Engineer: A phenylalanine on a helix, just past a proline-rich loop, marks this site on a bacterial MIP18 family-like domain-containing protein. The target sequence is: MTLKERIEDALRGVIDPGTKLDIMRMKLVRDILIDQDGGVNLTFRPASPVCPMAFKLCYDIKTAVQQVEGVKGVEVKVAGYDRADELMEVLKQAGNQ

The starting minibinder, 73 residues long, is: SESKIMILMLKKDIEYHIEVVRSAKGPEEIRMMARYIQILKDYVKNDEVNDEEIKKLLKILEEIYEEVAKKIQ

Computed backbone of the complex, before any changes:
Amino acid sequence: MTLKERIEDALRGVIDPGTKLDIMRMKLVRDILIDQDGGVNLTFRPASPVCPMAFKLCYDIKTAVQQVEGVKGVEVKVAGYDRADELMEVLKQAGNQ
Amino acid sequence: SESKIMILMLKKDIEYHIEVVRSAKGPEEIRMMARYIQILKDYVKNDEVNDEEIKKLLKILEEIYEEVAKKIQ
Repeated sequence: MTLKERIEDALRGVIDPGTKLDIMRMKLVRDILIDQDGGVNLTFRPASPVCPMAFKLCYDIKTAVQQVEGVKGVEVKVAGYDRADELMEVLKQAGNQ
Repeated sequence: SESKIMILMLKKDIEYHIEVVRSAKGPEEIRMMARYIQILKDYVKNDEVNDEEIKKLLKILEEIYEEVAKKIQ
């Protein structure tokens, strides 16, 4: 499988706690781009601008992608969420721990 | 440390929803908040989240929800 296909498979393992469906089926991740250095960029768009677990779910997304062999870094943009900027800032401060 | 970051994110989710409930203006928003609170409660219970501040925040969220829901007639 390609690196992108392995990333998509990893994301299918991330389950939305409200719907019990995987986030790829819910189309919560868009614009997956992999640069030549193994850096991954993607956009997380929660199902609601007031999603109850957007911070937790975004962290699960980042973690799932980071664990794929060949991924060297992950940047998550957040769209369609009232606290998108705070989420992205908190995620950055938490780092790649 | 992964557990610590997960706890931080969950705290941020609950803190935000305290603000959302305080801002609720009508019956549709209250019904939505009830569903969201139940999702949070079920997650904390099922994943056996054993953080004292998470439990306190969730109790505060429920109390604020009940107060706001009473005011929306």

Analyst: Every structure and binding effect here is predicted by computation, and none is measured. Edited residues belong to the binder, and the partners they touch belong to the target. Each design builds on the best design so far and is compared with it.

Engineer: What about Met9Val + Tyr36Ile? Met9 lies against Phe55, Lys56, Tyr59, Val90 and Leu91, while Tyr36 touches Val50 and Pro52 and hydrogen-bonds to Ser48.

Analyst: It scores far below the start. Val9 misses Val90 and Leu91, and Ile36 keeps only Pro52. The shorter, branched side chains probably leave hydrophobic surface uncovered.

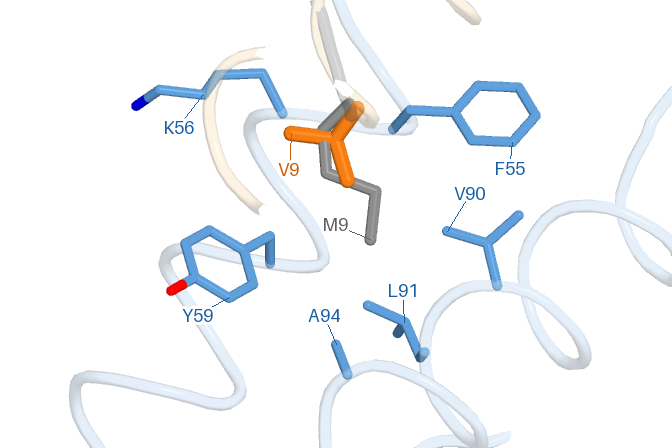
Met9Val, old side chain gray and new orange, with target Phe55, Val90 and Leu91 in blue. Each close-up shows one of several predicted models, with close polar atoms joined by dashes; the description keeps to bonds found in a majority of the models.

Engineer: And Tyr36His + Asn46Glu? Tyr36 meets the Val50 loop, and Asn46, also on helix 2, has no steady partner.

Analyst: That comes out ahead in the prediction, and both edits stay. His36 keeps Val50 and Pro52 without the Ser48 bond. Glu46 forms a salt bridge with Lys20, a plausible benefit, though neither edit is isolated.

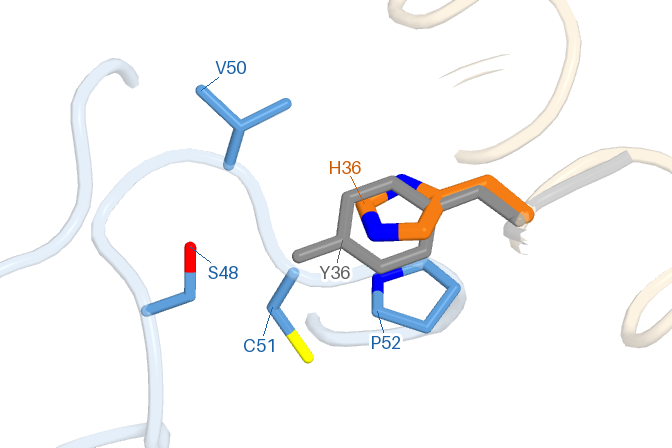
Tyr36His beside target Ser48, Val50 and Pro52.

Engineer: Leu10Arg + Ile39Met? Leu10 grazes Met53, and Ile39 rests on Pro17, Gly18 and Pro52.

Analyst: It falls far behind in the prediction. Arg10 finds no steady partner, and Met39 retains only Pro52. Isoleucine's shape may fit better between the target's loops.

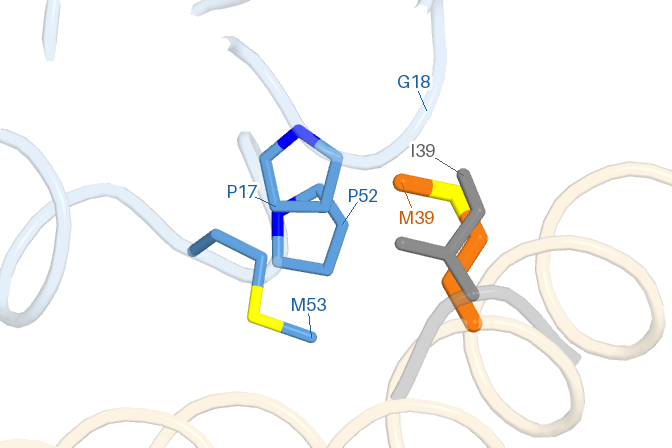
Ile39Met beside target Pro17, Gly18 and Pro52.

Engineer: Take Leu8Ile + Lys12Ile + Asp13Glu + Ile39Leu. Leu8 skims Val90, Lys12 touches Phe55 and pairs with Glu86, Asp13 hydrogen-bonds to the backbone of Ala54, Phe55 and Lys56, and Ile39 spans those loops.

Analyst: This scores far below the best design so far. The binder cannot be placed reliably, so contacts offer no explanation.

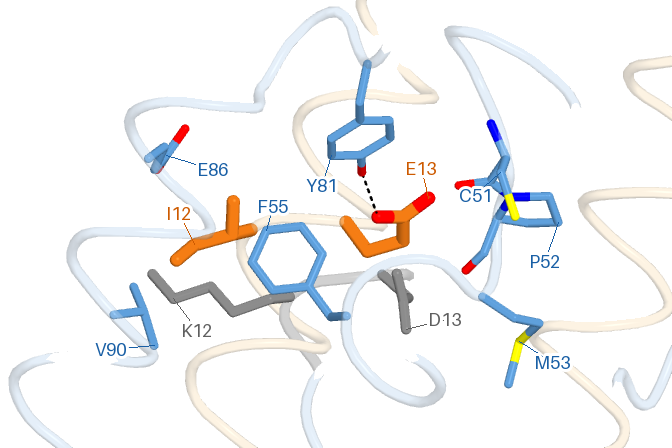
Asp13Glu and Lys12Ile with target Pro52, Phe55 and Glu86.

Engineer: How about Glu2Arg + Tyr16Phe? Glu2 lacks a steady contact. Tyr16 sits against Val50, Tyr81 and Arg83 and hydrogen-bonds to Asp82.

Analyst: It scores above the best design so far and replaces it. Arg2 reaches Tyr59, and Phe16 keeps the same neighbours without the hydrogen bond, suggesting the ring matters more than the hydroxyl. Binder His17 and His36 also gain bonds to the Val50 backbone. Either edit could be responsible.

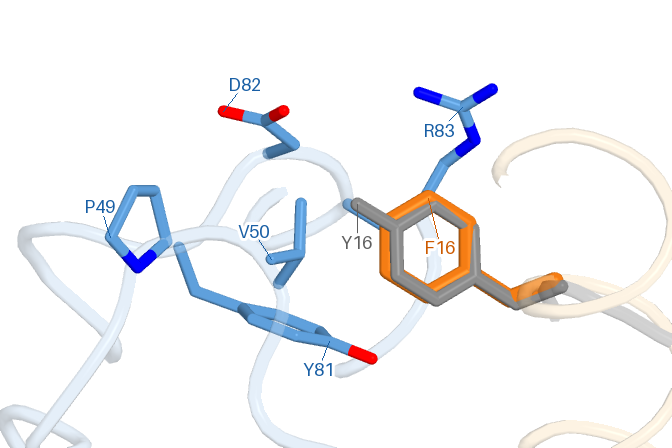
Tyr16Phe among target Val50, Tyr81, Asp82 and Arg83.

Engineer: Lys12Trp + Tyr43Asp? Lys12 pairs with Glu86, while Tyr43 touches Pro17 and Met53 and hydrogen-bonds to Lys56.

Analyst: The prediction puts it behind. Trp12 touches Phe55, Glu86 and Val90 but loses the salt bridge. Asp43 loses Pro17, and both it and binder Asp47 pair with Lys56. Exposed charge pairs may not repay lost aromatic packing.

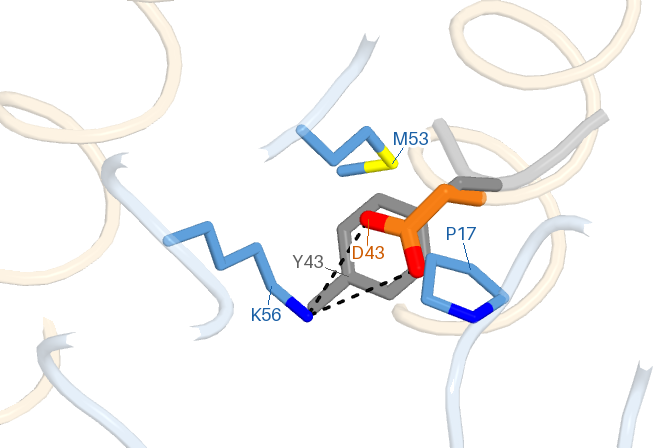
Tyr43Asp near target Pro17, Met53 and Lys56.

Engineer: What of Met6Ala + Leu57Ala? Met6 leans on Lys56, and Leu57, on helix 3, has no steady target contact.

Analyst: It comes out level and is not kept. Ala6 touches Lys56 and Tyr59, so a small side chain seems sufficient.

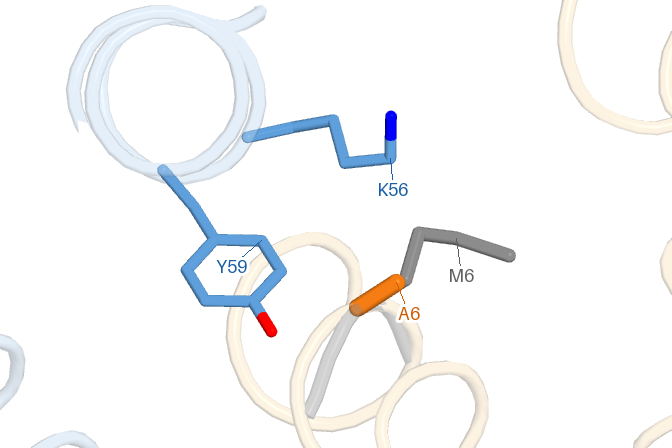
Met6Ala beside target Lys56 and Tyr59.

Engineer: Met9Gln + Ile39Lys? Met9 covers the patch around Phe55, and Ile39 now touches Pro17, Gly18, Pro52 and Met53.

Analyst: That lands far behind in the prediction, with no dependable placement. Putting polar or charged groups against largely nonpolar surfaces is probably costly.

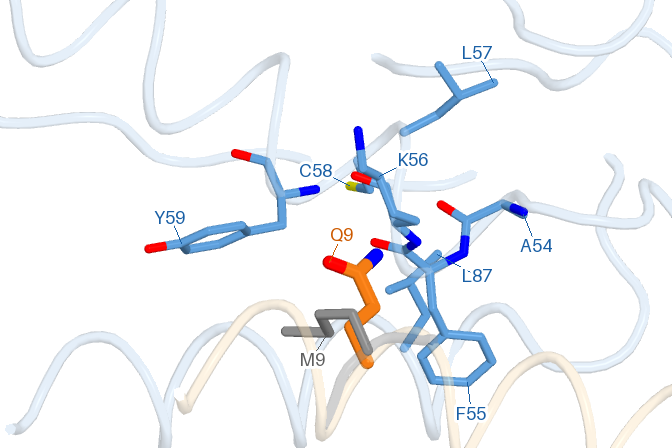
Met9Gln, overlaid on the earlier design's pose, near target Phe55, Lys56 and Tyr59.

Engineer: And Leu10Glu + Glu46Tyr? Leu10 brushes Met53, and Glu46 pairs with Lys20.

Analyst: It scores far below the best design so far, and its position on the target is uncertain. Tyrosine cannot form that salt bridge, but the new charge at position 10 could matter too.

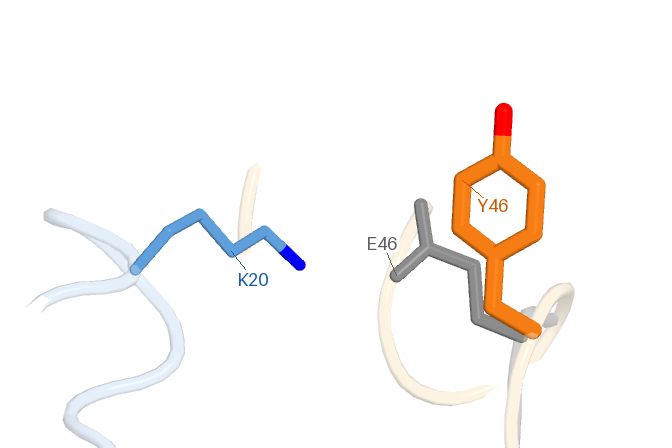
Glu46Tyr, overlaid on the earlier design's pose, near target Lys20.

Engineer: Consider Lys4Ala + Met6Ala + His17Gln + Asp47Asn. Lys4 and Asp47 lack steady partners, Met6 touches Lys56, and His17 touches Pro52 and bonds to the Val50 backbone.

Analyst: This comes out ahead in the prediction, and all four edits carry forward. Gln17 keeps those contacts and adds a bond to the Cys51 backbone, so its flexible amide may suit the loop. Ala6 adds Tyr59, as it does in the earlier level design. Ala4 and Asn47 make no steady contact, though they could contribute indirectly.

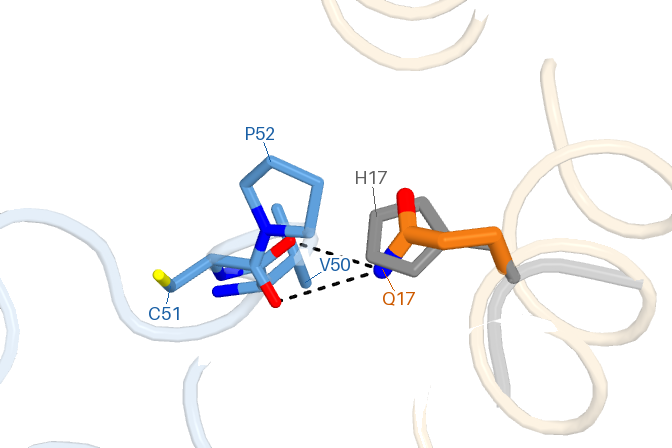
His17Gln beside target Val50, Cys51 and Pro52.

Engineer: Leu10Met + Asp13Gly + Ser23Gly + Met33Leu? Leu10 grazes Met53, Asp13 bonds to the backbone around Phe55, and the others have no steady partners.

Analyst: It scores about the same and is set aside. Met10 reaches Lys56, while Gly13 only skims Pro52 and Phe55. Aspartate suits the free backbone NH groups at a helix's start, yet those bonds appear dispensable.

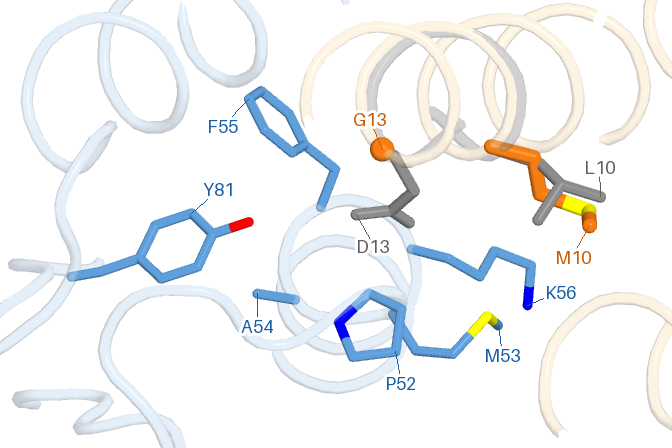
Asp13Gly and Leu10Met near target Pro52, Phe55 and Lys56.

Engineer: What about Asp13Asn + Glu46Lys, where Asp13 holds that backbone and Glu46 pairs with Lys20?

Analyst: The prediction is level, so neither stays. Asn13 bonds to Ala54 and Phe55 but not Lys56, and Lys46 has no steady partner. The Lys20 salt bridge therefore looks optional here.

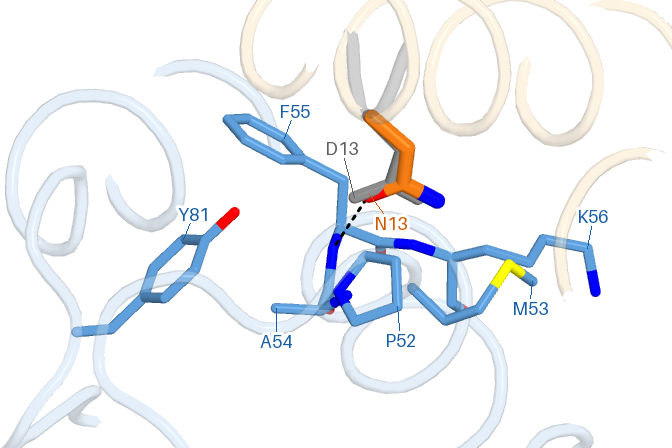
Asp13Asn beside target Ala54, Phe55 and Lys56.

Engineer: Leu8Phe + Lys12Ile? Leu8 just reaches Val90, and Lys12 meets Phe55 and Glu86.

Analyst: The two designs roughly tie, and the earlier one stands. Phe8 still only brushes Val90. Ile12 touches Phe55 and Val90, perhaps offsetting the lost salt bridge with hydrophobic contact.

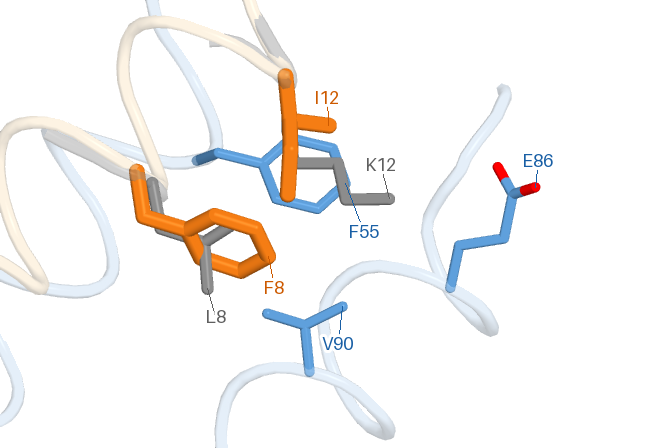
Lys12Ile and Leu8Phe near target Phe55, Glu86 and Val90.

Engineer: And Asp13Asn + Glu19Asp? Asp13 caps the target helix, and Glu19 forms a salt bridge with Arg83.

Analyst: There is no real change, and neither is kept. Asn13 again bonds to Ala54 and Phe55, and Asp19 still pairs with Arg83, so similar chemistry seems to serve.

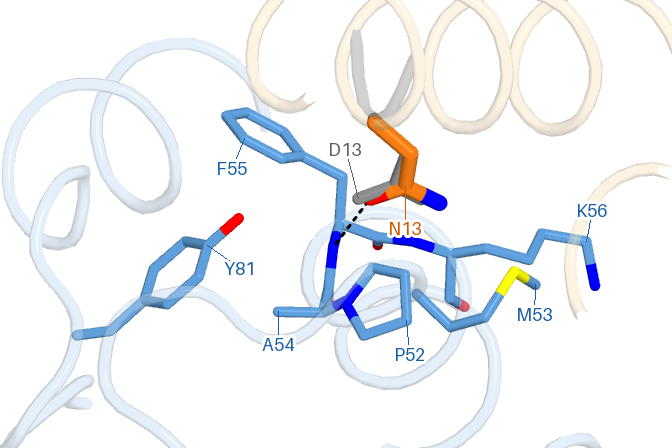
Asp13Asn with target Pro52, Ala54 and Phe55.

Engineer: How does Phe16Leu + Gln17Met fare? Phe16 touches Val50, Tyr81 and Arg83, and Gln17 bonds to the backbone of Val50 and Cys51.

Analyst: It scores below the best design so far. Leu16 trades Val50 and Tyr81 for Phe55, and Met17 keeps only Pro52. Losing the ring, the amide or both probably explains it.

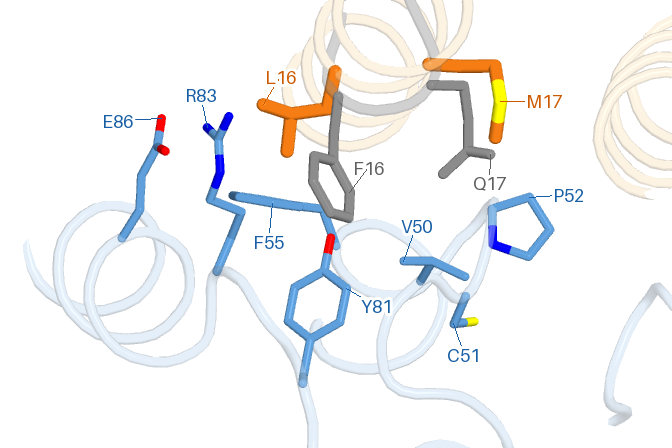
Phe16Leu and Gln17Met near target Val50, Cys51, Tyr81 and Arg83.

Engineer: Ser3Glu + Asp13Asn + Glu19Asp + Val20Gly? Ser3 has no steady partner, Asp13 caps the helix, Glu19 pairs with Arg83, and Val20 touches Val50.

Analyst: That comes out even and is not adopted. Asn13 and Asp19 behave as before, Glu3 stays free, and Gly20 loses Val50, apparently a peripheral contact.

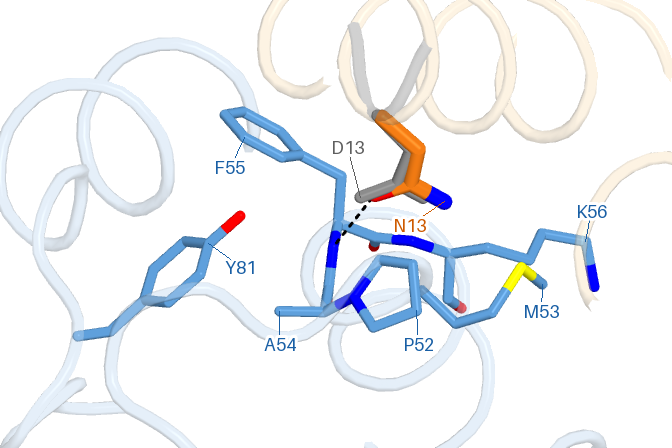
Asp13Asn near target Met53, Ala54 and Phe55.

Engineer: Take Arg2Ala + Met9Ile + Leu10Trp + Glu19Asn. Arg2 now skims Tyr59 and Gln67, Met9 stretches from Phe55 to Leu91, Leu10 brushes Met53, and Glu19 pairs with Arg83.

Analyst: It comes out behind in the prediction. Ile9 keeps only Phe55 and Tyr59, Ala2 and Asn19 make faint contact, and Trp10 lies against Met53 and Lys56. Shorter reach at position 9 is a plausible cause, though not isolated.

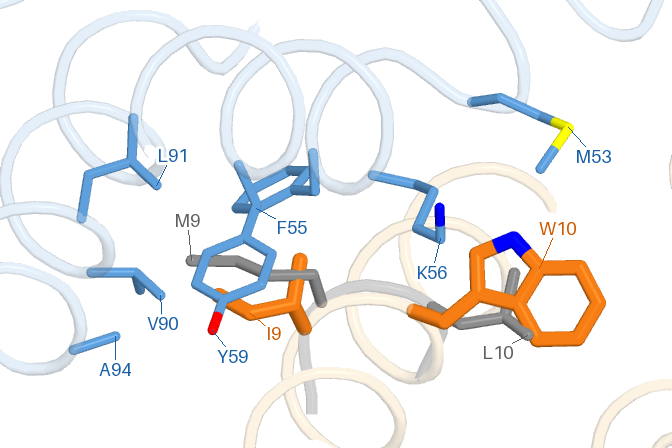
Met9Ile and Leu10Trp among target Met53, Phe55, Tyr59 and Leu91.

Engineer: Asp13Gly + Ser23Ala? Asp13 has its backbone bonds, and Ser23 has no steady contact.

Analyst: It scores level, so nothing carries over. Gly13 grazes Pro52 and Phe55, and Ala23 stays free. The contacts don't explain why losing those bonds costs so little.

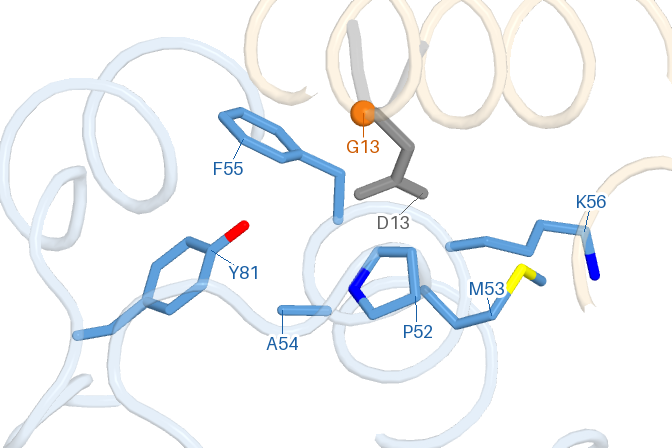
Asp13Gly beside target Pro52, Ala54 and Phe55.

Engineer: And Ile5Phe + Met9Trp? Ile5 rests on Tyr59 and Ala94, beside Met9 on the Phe55 patch.

Analyst: The prediction places it behind. Phe5 keeps the same partners, while Trp9 gains Leu87 and loses Lys56. The rigid rings may fit less comfortably, but the contacts don't settle it.

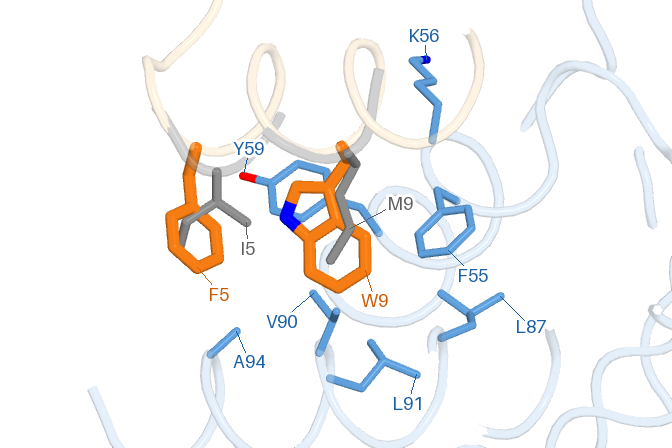
Met9Trp and Ile5Phe among target Phe55, Tyr59, Leu87 and Ala94.

Engineer: Which design is best overall?

Analyst: Glu2Arg + Lys4Ala + Met6Ala + Tyr16Phe + His17Gln + Tyr36His + Asn46Glu + Asp47Asn scores far above the start, with a confidently predicted interface. Its sequence is: SRSAIAILMLKKDIEFQIEVVRSAKGPEEIRMMARHIQILKDYVKENEVNDEEIKKLLKILEEIYEEVAKKIQ

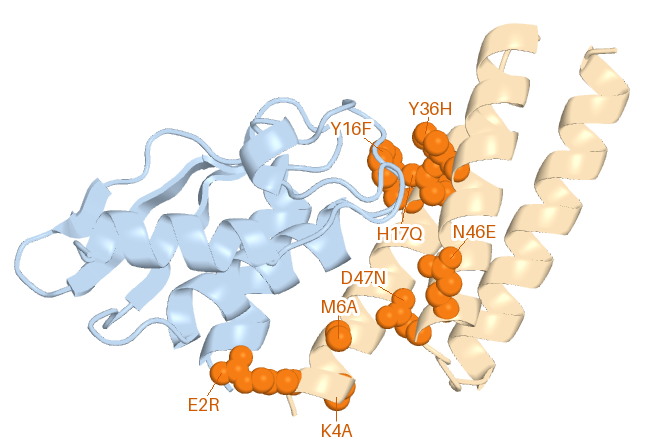
The final complex, target pale blue and binder pale orange, with side chains that differ from the start as orange spheres.

Engineer: So what does this target want from a binder?

Analyst: Since the edits come in groups, each preference is an inference. On binder helix 1, the predictions favor flexible, hydrophobic Met9 across target Phe55, Tyr59, Val90 and Leu91, aromatic Phe16 against Val50 and Tyr81, and the Gln17 amide facing the loop backbone. On helix 2, they favor His36, branched Ile39 and aromatic Tyr43 over the loops bearing Pro52 and Pro17.

Binder position 6 can be small, position 13 accepts aspartate, asparagine or glycine, and the salt bridges from Lys12 and Glu46 each look replaceable. The predictions argue against shorter, bulkier or polar residues at 9, charge at 10, replacing Ile39 or Tyr43, and giving up the ring at 16 together with the amide at 17.